An arginine on a loop of the target, held between two acidic side chains of an antibody Fv, marked this binding site. The target was a cyclic nucleotide-binding domain-containing protein from Enterobacteriaceae, or possibly one domain of it. All structures and outcomes here were computed predictions, with no affinity measured.

Target sequence: MFTRKLTITTEWIKLSDVPDRVFIAFRGVIEICESSSVPDDKTPLLRLENEMAIITVDALSWVRVPAESRGNITVYIL

Starting Fv: VH: QVQLVQSGAEVKKPGASVKVSCKASGYTFTNHGINWVRQAPGQGLEWMGEIIPMIDVTFYDEKFQGRVTMTRDTSISTAYMELSRLRSDDTAVYYCARFNFLGPTRRSYWGQGTTVTVSS VL: DIQMTQSPSFLSASVGDRVTITCRASQSDDYGFAWYQQKPEKAPKRLIYKVSNLLSGVPSRFSGSGSGTEFTLTISSLQPEDFATYYCQQKFNDLQTFGQGTKLEIK

Computed backbone of the complex, before any changes:
């Protein structure tokens, strides 16, 4: 049904290498940012917390779970 | 007010399948996962799996993988759990439940339970 | 892959007693740890979420604590309505499990 899924951890991972506008579906707490390279502690980020959400983002965005998280989250890229 | 209403009791023979329904009301059905939990007579709670209605994604406990199928119909706000190749130790009360871990309320909401009896 | 051991399985106590129930989990995610109360022939009711947060309407004599792989539910002064079966629950990586349960009986 969905085109791709991604298990995200406390390490930054890029949604895609191809610029595009995509929908992502997730639940839990994620951090997301746009960056040309692997984000660091100076890179501005947005923290999202939802029981279940679908949002539109640039596919070149990076995502992670917050550094204090003990678990992983699955993000679905539509 | 959130409600989960389940289909009625079932009596089945070993080898058959059962499909239990769970109709939700009082909230936006697609915004929350529906979990299935069973409890054999005198035993503890056993998580079977979850369906996320918004995206039609399922997670199954490994002991049920291959025998359980969870589905939903968003047009009638109803989730379903089908368990196949039934055996006598599948006799239990089957609950659907909504487990909120985030958002403005962290209450759990449970259906009334569906008794499934598997006997020869 | 989640493993959870709840102890004790049975606990006999008197009104006014302080009791403690323990769960050991193989994994831990604080937002995904909860405690439930179940009375006979009823569905369970969540008492505590995120290790230590009481749901509204839950009496303050209930408390939760823990970190890492060990978590506790404490009832500071038992009341007659507290005799029930208690379960811990963990969610980790979209999989969930319940502890085996602790049946709390009146002495």

Numbering ran sequentially along each chain. Binder residues are labelled heavy or light, and all others are the target's. The arginine, Arg27, formed salt bridges with heavy Glu50 and light Asp94. Heavy CDR2 covered Met52, Ile54 and Tyr76, while heavy CDR3 lay along Glu49, Asn50 and Glu51.

Round 1, heavy R106Y/light D94S, replaced the salt-bridge partners of Glu49 and Arg27, respectively. When these swaps were introduced, the predicted complex was weaker than that of the starting incumbent. No reliable pose emerged, so blaming the lost charges remained an inference.

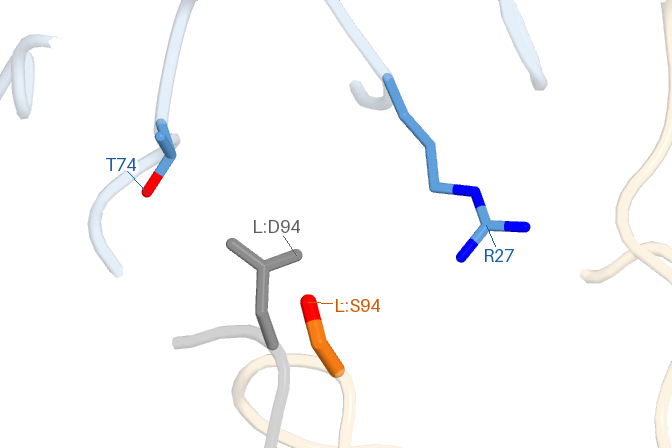
Light D94S is shown near Arg27 and Thr74, with the old side chain gray, the new one orange and target residues blue. These views use one predicted model apiece and draw its polar contacts as dashes; the text goes by what most predictions agree on, which may be fewer bonds.

Round 2, heavy G33E/light S28M, changed a glycine with no steady contact and a serine that grazed Arg70. Afterward, the Fv was predicted to bind far more loosely. It could not be placed with confidence, leaving the cause unresolved.

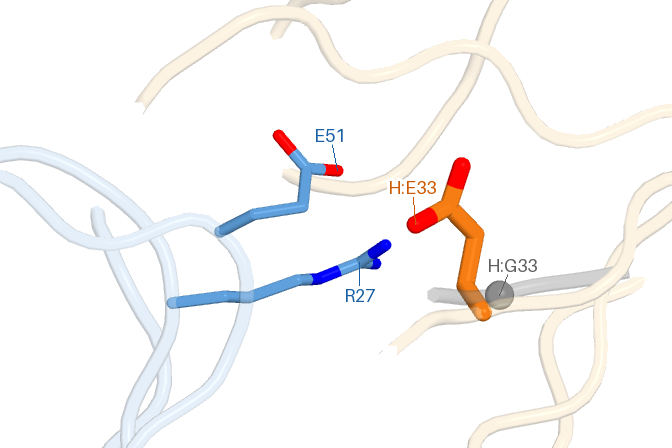
Heavy G33E is shown with Arg27 and Glu51.

Round 3 tried heavy T30V/L102E. The threonine brushed Met52, while the leucine lay against Gly28, Glu49 and Asn50 and made a backbone hydrogen bond to Glu51. Compared with the incumbent, the pair was predicted to preserve affinity. Heavy Val30 had no steady contact, and heavy Glu102 touched Gly28 and Glu51. Backbone bonds from heavy positions 101 and 102 to Glu51 disappeared, so the contacts did not explain the result. A tie was not enough to displace the incumbent.

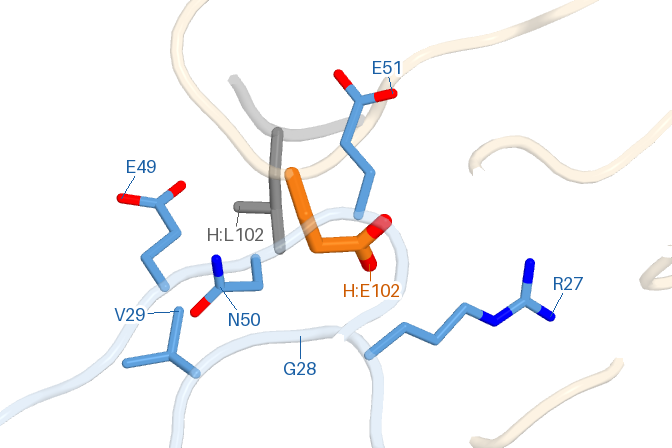
Heavy L102E is shown among Gly28, Glu49, Asn50 and Glu51.

Round 4, light K91T, removed a positive charge near Arg27. The computed verdict was no change. The threonine made no steady contact, and three others vanished: heavy Ile52 with Arg27, heavy Arg106 with Glu49, and light Phe92 with Gly71. These losses may have offset any relief from repulsion.

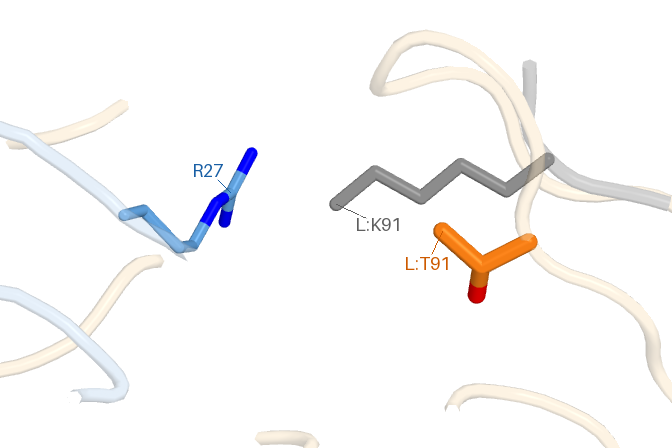
Light K91T is shown with Arg27.

Round 5, heavy T30V/I55V, changed the threonine beside Met52 and an isoleucine resting on Tyr76. With both introduced, the modelled complex was tighter, and this design became the incumbent. Heavy Val30 only brushed Met52, whereas heavy Val55 contacted both Met52 and Tyr76, and light Phe92 gained contact with Arg70. The shorter side chain at heavy 55 may have fitted this hydrophobic patch better, though neither swap was tested alone.

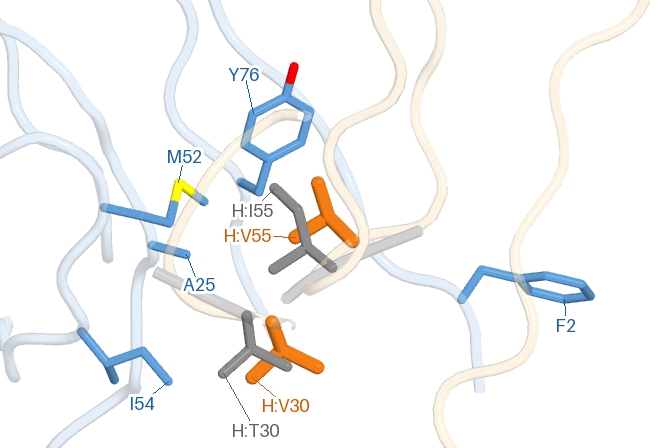
Heavy T30V/I55V is shown with Phe2, Met52, Ile54 and Tyr76.

Round 6, light S28E, put an acid where serine had grazed Arg70. After the swap, the Fv was expected to bind as before. The glutamate lay against Arg70 and formed a salt bridge, but the cost of drawing charges out of water may have cancelled the benefit.

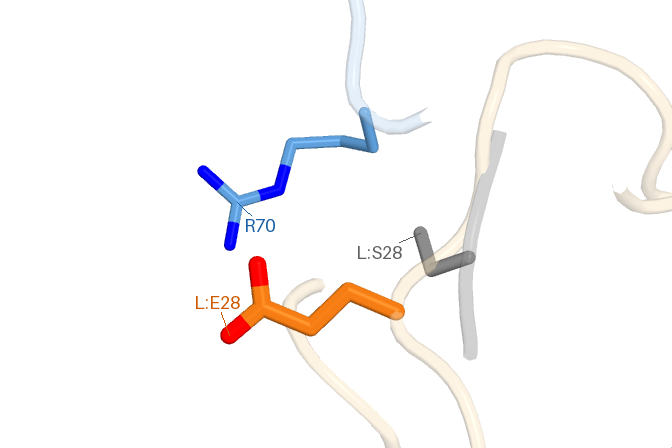
Light S28E is shown with Arg70.

Round 7, light D94E, lengthened an acid paired with Arg27. It was predicted to maintain the incumbent's affinity. The salt bridge survived, suggesting that either side-chain length could deliver the charge.

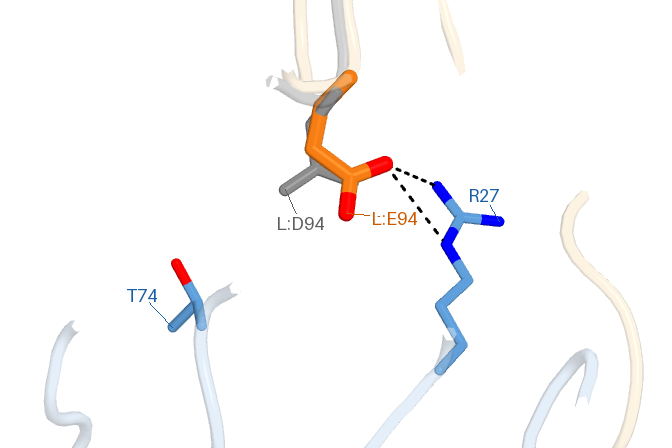
Light D94E is shown with Arg27 and Thr74.

Round 8, heavy F101R, replaced a residue that hydrogen-bonded to Glu51 through its backbone. The predicted verdict was impairment. Arginine kept that bond and gained no salt bridge, so the contacts did not explain the decline. The aromatic ring may have helped shape the loop.

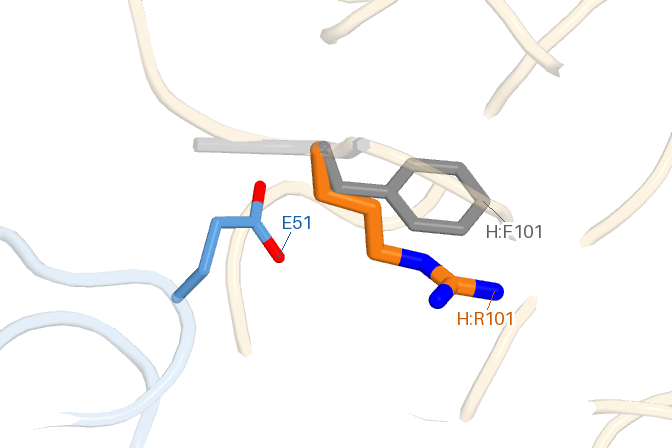
Heavy F101R is shown with Glu51.

Round 9, light Y31N, exchanged a tyrosine hydrogen-bonded to Arg47. With asparagine there, the computed binding strength was essentially no different. The new residue merely skimmed Val29, suggesting that the Arg47 bond contributed little in this incumbent.

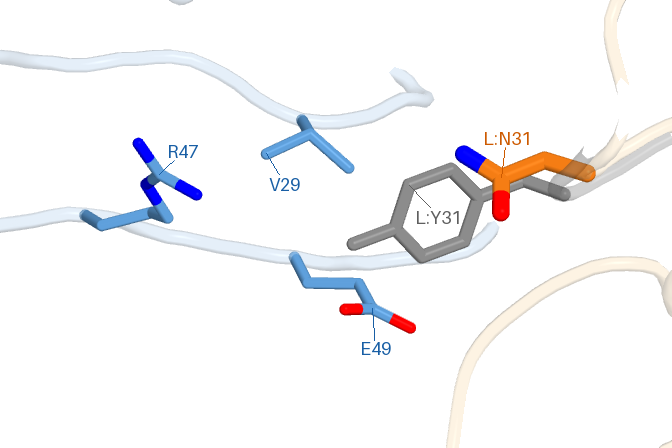
Light Y31N is shown with Val29, Arg47 and Glu49.

Round 10, heavy L102F, enlarged the leucine that touched Gly28, Glu49, Asn50 and Glu51 and made a backbone bond to Glu51. After this swap, the Fv was predicted to bind more tightly, and it became the incumbent. Phenylalanine kept those neighbours and added Val29. Its own bond to Glu51 was not seen in this model, but heavy Gly103 gained a backbone bond to Glu49. The broad ring probably covered this surface more fully and settled the loop against it.

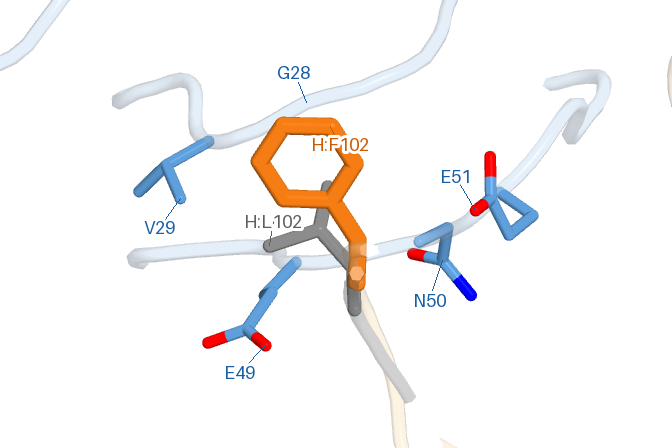
Heavy L102F is shown among Gly28, Val29, Glu49, Asn50 and Glu51.

Round 11, heavy F101Y/light S28T, conservatively changed the residue bonded to Glu51 and the serine at Arg70's edge. The pair was expected to preserve affinity. Both contacts persisted, and the tolerance of tyrosine fitted a preference for an aromatic ring at heavy 101.

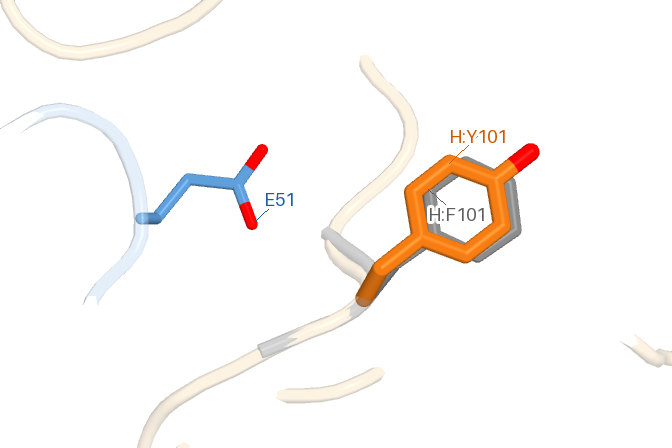
Heavy F101Y is shown with Glu51.

Round 12, heavy I52L, moved the branch point of a side chain touching Arg27 and Met52. When it was introduced, the predicted complex was tighter, giving a new incumbent. Leucine retained only Arg27, but heavy Val55 and heavy Val57 both gained contact with Phe2. The benefit therefore seemed indirect, perhaps arising from better seating of the whole loop.

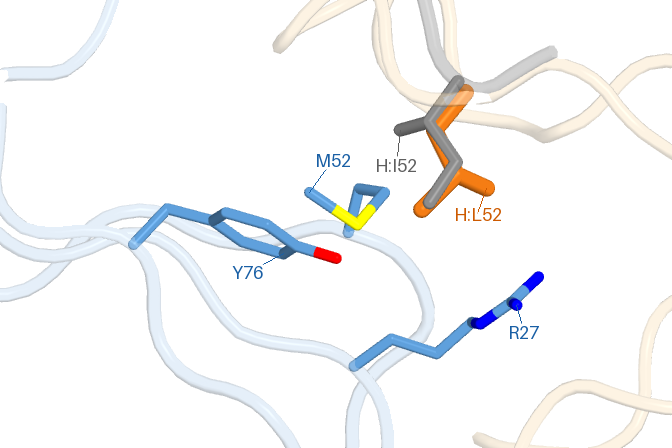
Heavy I52L is shown with Arg27, Met52 and Tyr76.

Round 13, heavy V57I, added a carbon to the valine lying against Phe2 and Tyr76. Afterward, the Fv was expected to bind more loosely. Isoleucine kept Tyr76 but lost Phe2, suggesting that the extra bulk disturbed a close fit.

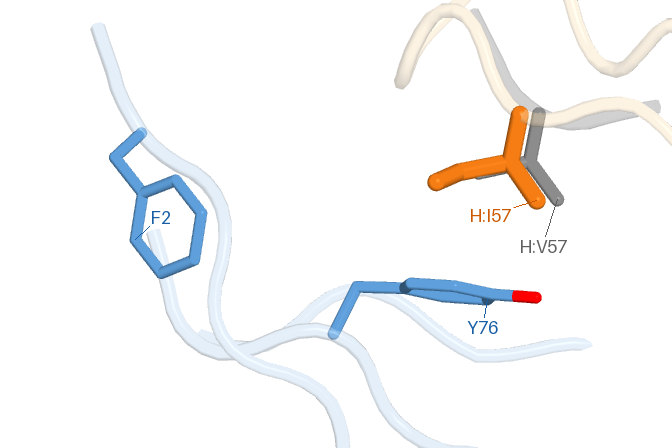
Heavy V57I is shown with Phe2 and Tyr76.

Round 14 tried heavy F99S/light Y31V. The phenylalanine scarcely reached Glu51, while the tyrosine now rested on Val29 and Glu49, hydrogen-bonding to the latter. Against the incumbent, the pair was predicted to reduce affinity sharply. Neither replacement made steady contact. Heavy Asn100 took over from heavy His32 at Glu51, and heavy Val55 and heavy Val57 lost Phe2. Removing two rings probably unsettled the wider interface, although their shares could not be separated.

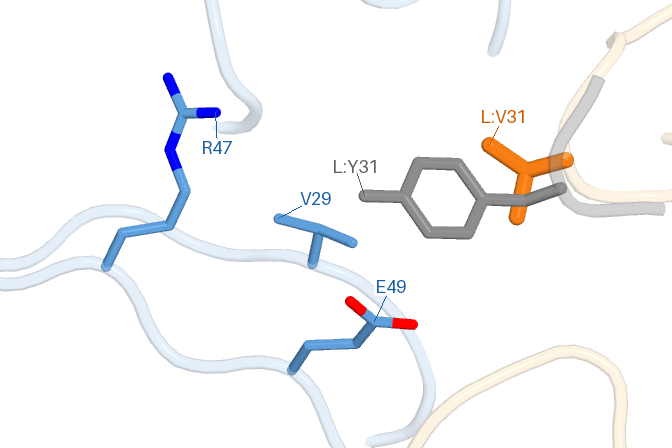
Light Y31V is shown with Val29, Arg47 and Glu49.

Round 15, light S28G, removed the side chain of the serine grazing Arg70. The modelled verdict was no change. Glycine made a backbone hydrogen bond to Arg70 while heavy Phe102 lost its packing against Glu51, possibly an even trade.

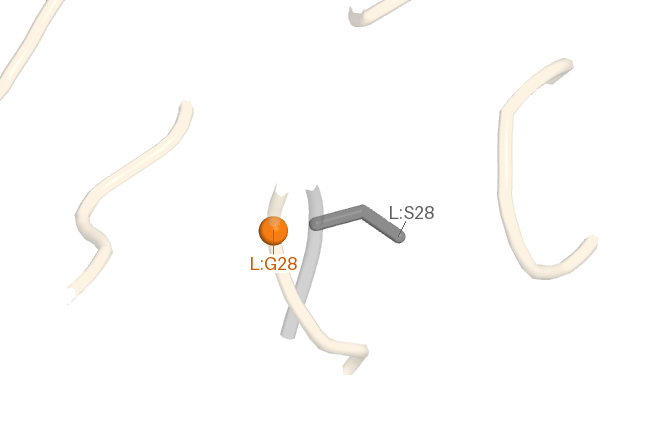
Light S28G is shown with no target residue near enough to be drawn.

Round 16, heavy N31L, replaced an asparagine in faint contact with Glu51 and Met52. With leucine introduced, the predicted complex was about as tight as before. Heavy Asn100 gained contact with Glu51, but the leucine still only brushed the same pair, probably burying too little surface to matter.

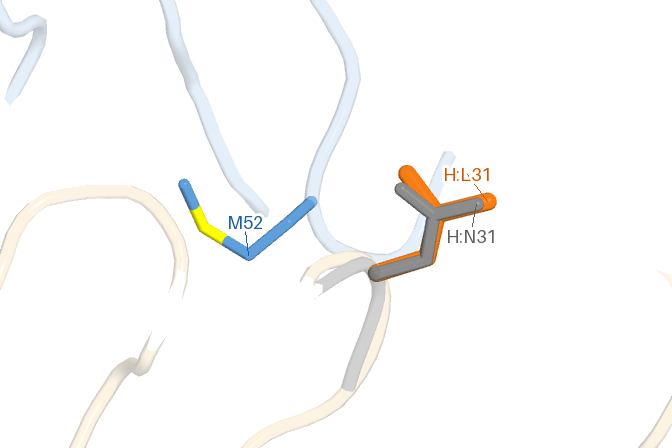
Heavy N31L is shown with Met52.

Round 17, heavy F101T/light Y31S, changed the phenylalanine bonded to Glu51 and the tyrosine engaging Val29 and Glu49. After these swaps, the Fv was predicted to bind more loosely. Threonine kept the backbone bond, but serine made no steady contact. Heavy Asn100 again replaced heavy His32 at Glu51, both valine contacts with Phe2 went, and heavy Glu50 came near the like-charged Glu51. Either missing ring could have contributed. Light Tyr31 had been replaceable in round 9, but its contacts had differed then.

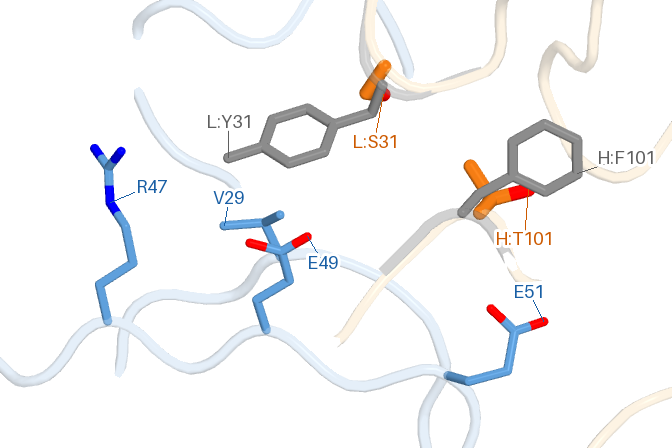
Heavy F101T/light Y31S is shown with Val29, Arg47, Glu49 and Glu51.

The best design overall was the incumbent from round 12, carrying heavy T30V/I52L/I55V/L102F and an unchanged light chain. Its interface was confidently modelled, and its predicted binding ranked far above the start's.

Final Fv: VH: QVQLVQSGAEVKKPGASVKVSCKASGYTFVNHGINWVRQAPGQGLEWMGEILPMVDVTFYDEKFQGRVTMTRDTSISTAYMELSRLRSDDTAVYYCARFNFFGPTRRSYWGQGTTVTVSS VL: DIQMTQSPSFLSASVGDRVTITCRASQSDDYGFAWYQQKPEKAPKRLIYKVSNLLSGVPSRFSGSGSGTEFTLTISSLQPEDFATYYCQQKFNDLQTFGQGTKLEIK

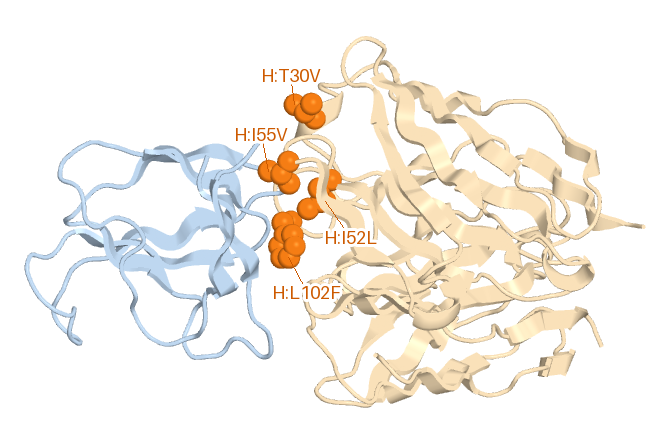
The whole final complex is shown with the target pale blue, the binder pale orange and side chains that differ from the start as orange spheres.

The predictions favored closely fitted hydrophobic side chains in heavy CDR2: leucine at heavy 52 against Arg27, and valines at heavy 55 and 57 over Phe2 and Tyr76. They also favored phenylalanine at heavy 102, spanning Gly28, Val29 and Glu49 through Glu51, with an aromatic neighbour at heavy 101. The preferred designs kept acids at heavy 50 and light 94 for Arg27, with aspartate or glutamate serving at the latter, and kept heavy Arg106 opposite Glu49.

Swaps at the periphery, at light 28 and heavy 31, offered no predicted gain. The models argued directly against isoleucine at heavy 57 and arginine at heavy 101. On the less certain evidence of paired swaps, they also favored keeping heavy Gly33, and disfavored removing both charges at heavy 106 and light 94 or stripping the rings from heavy Phe99 and light Tyr31.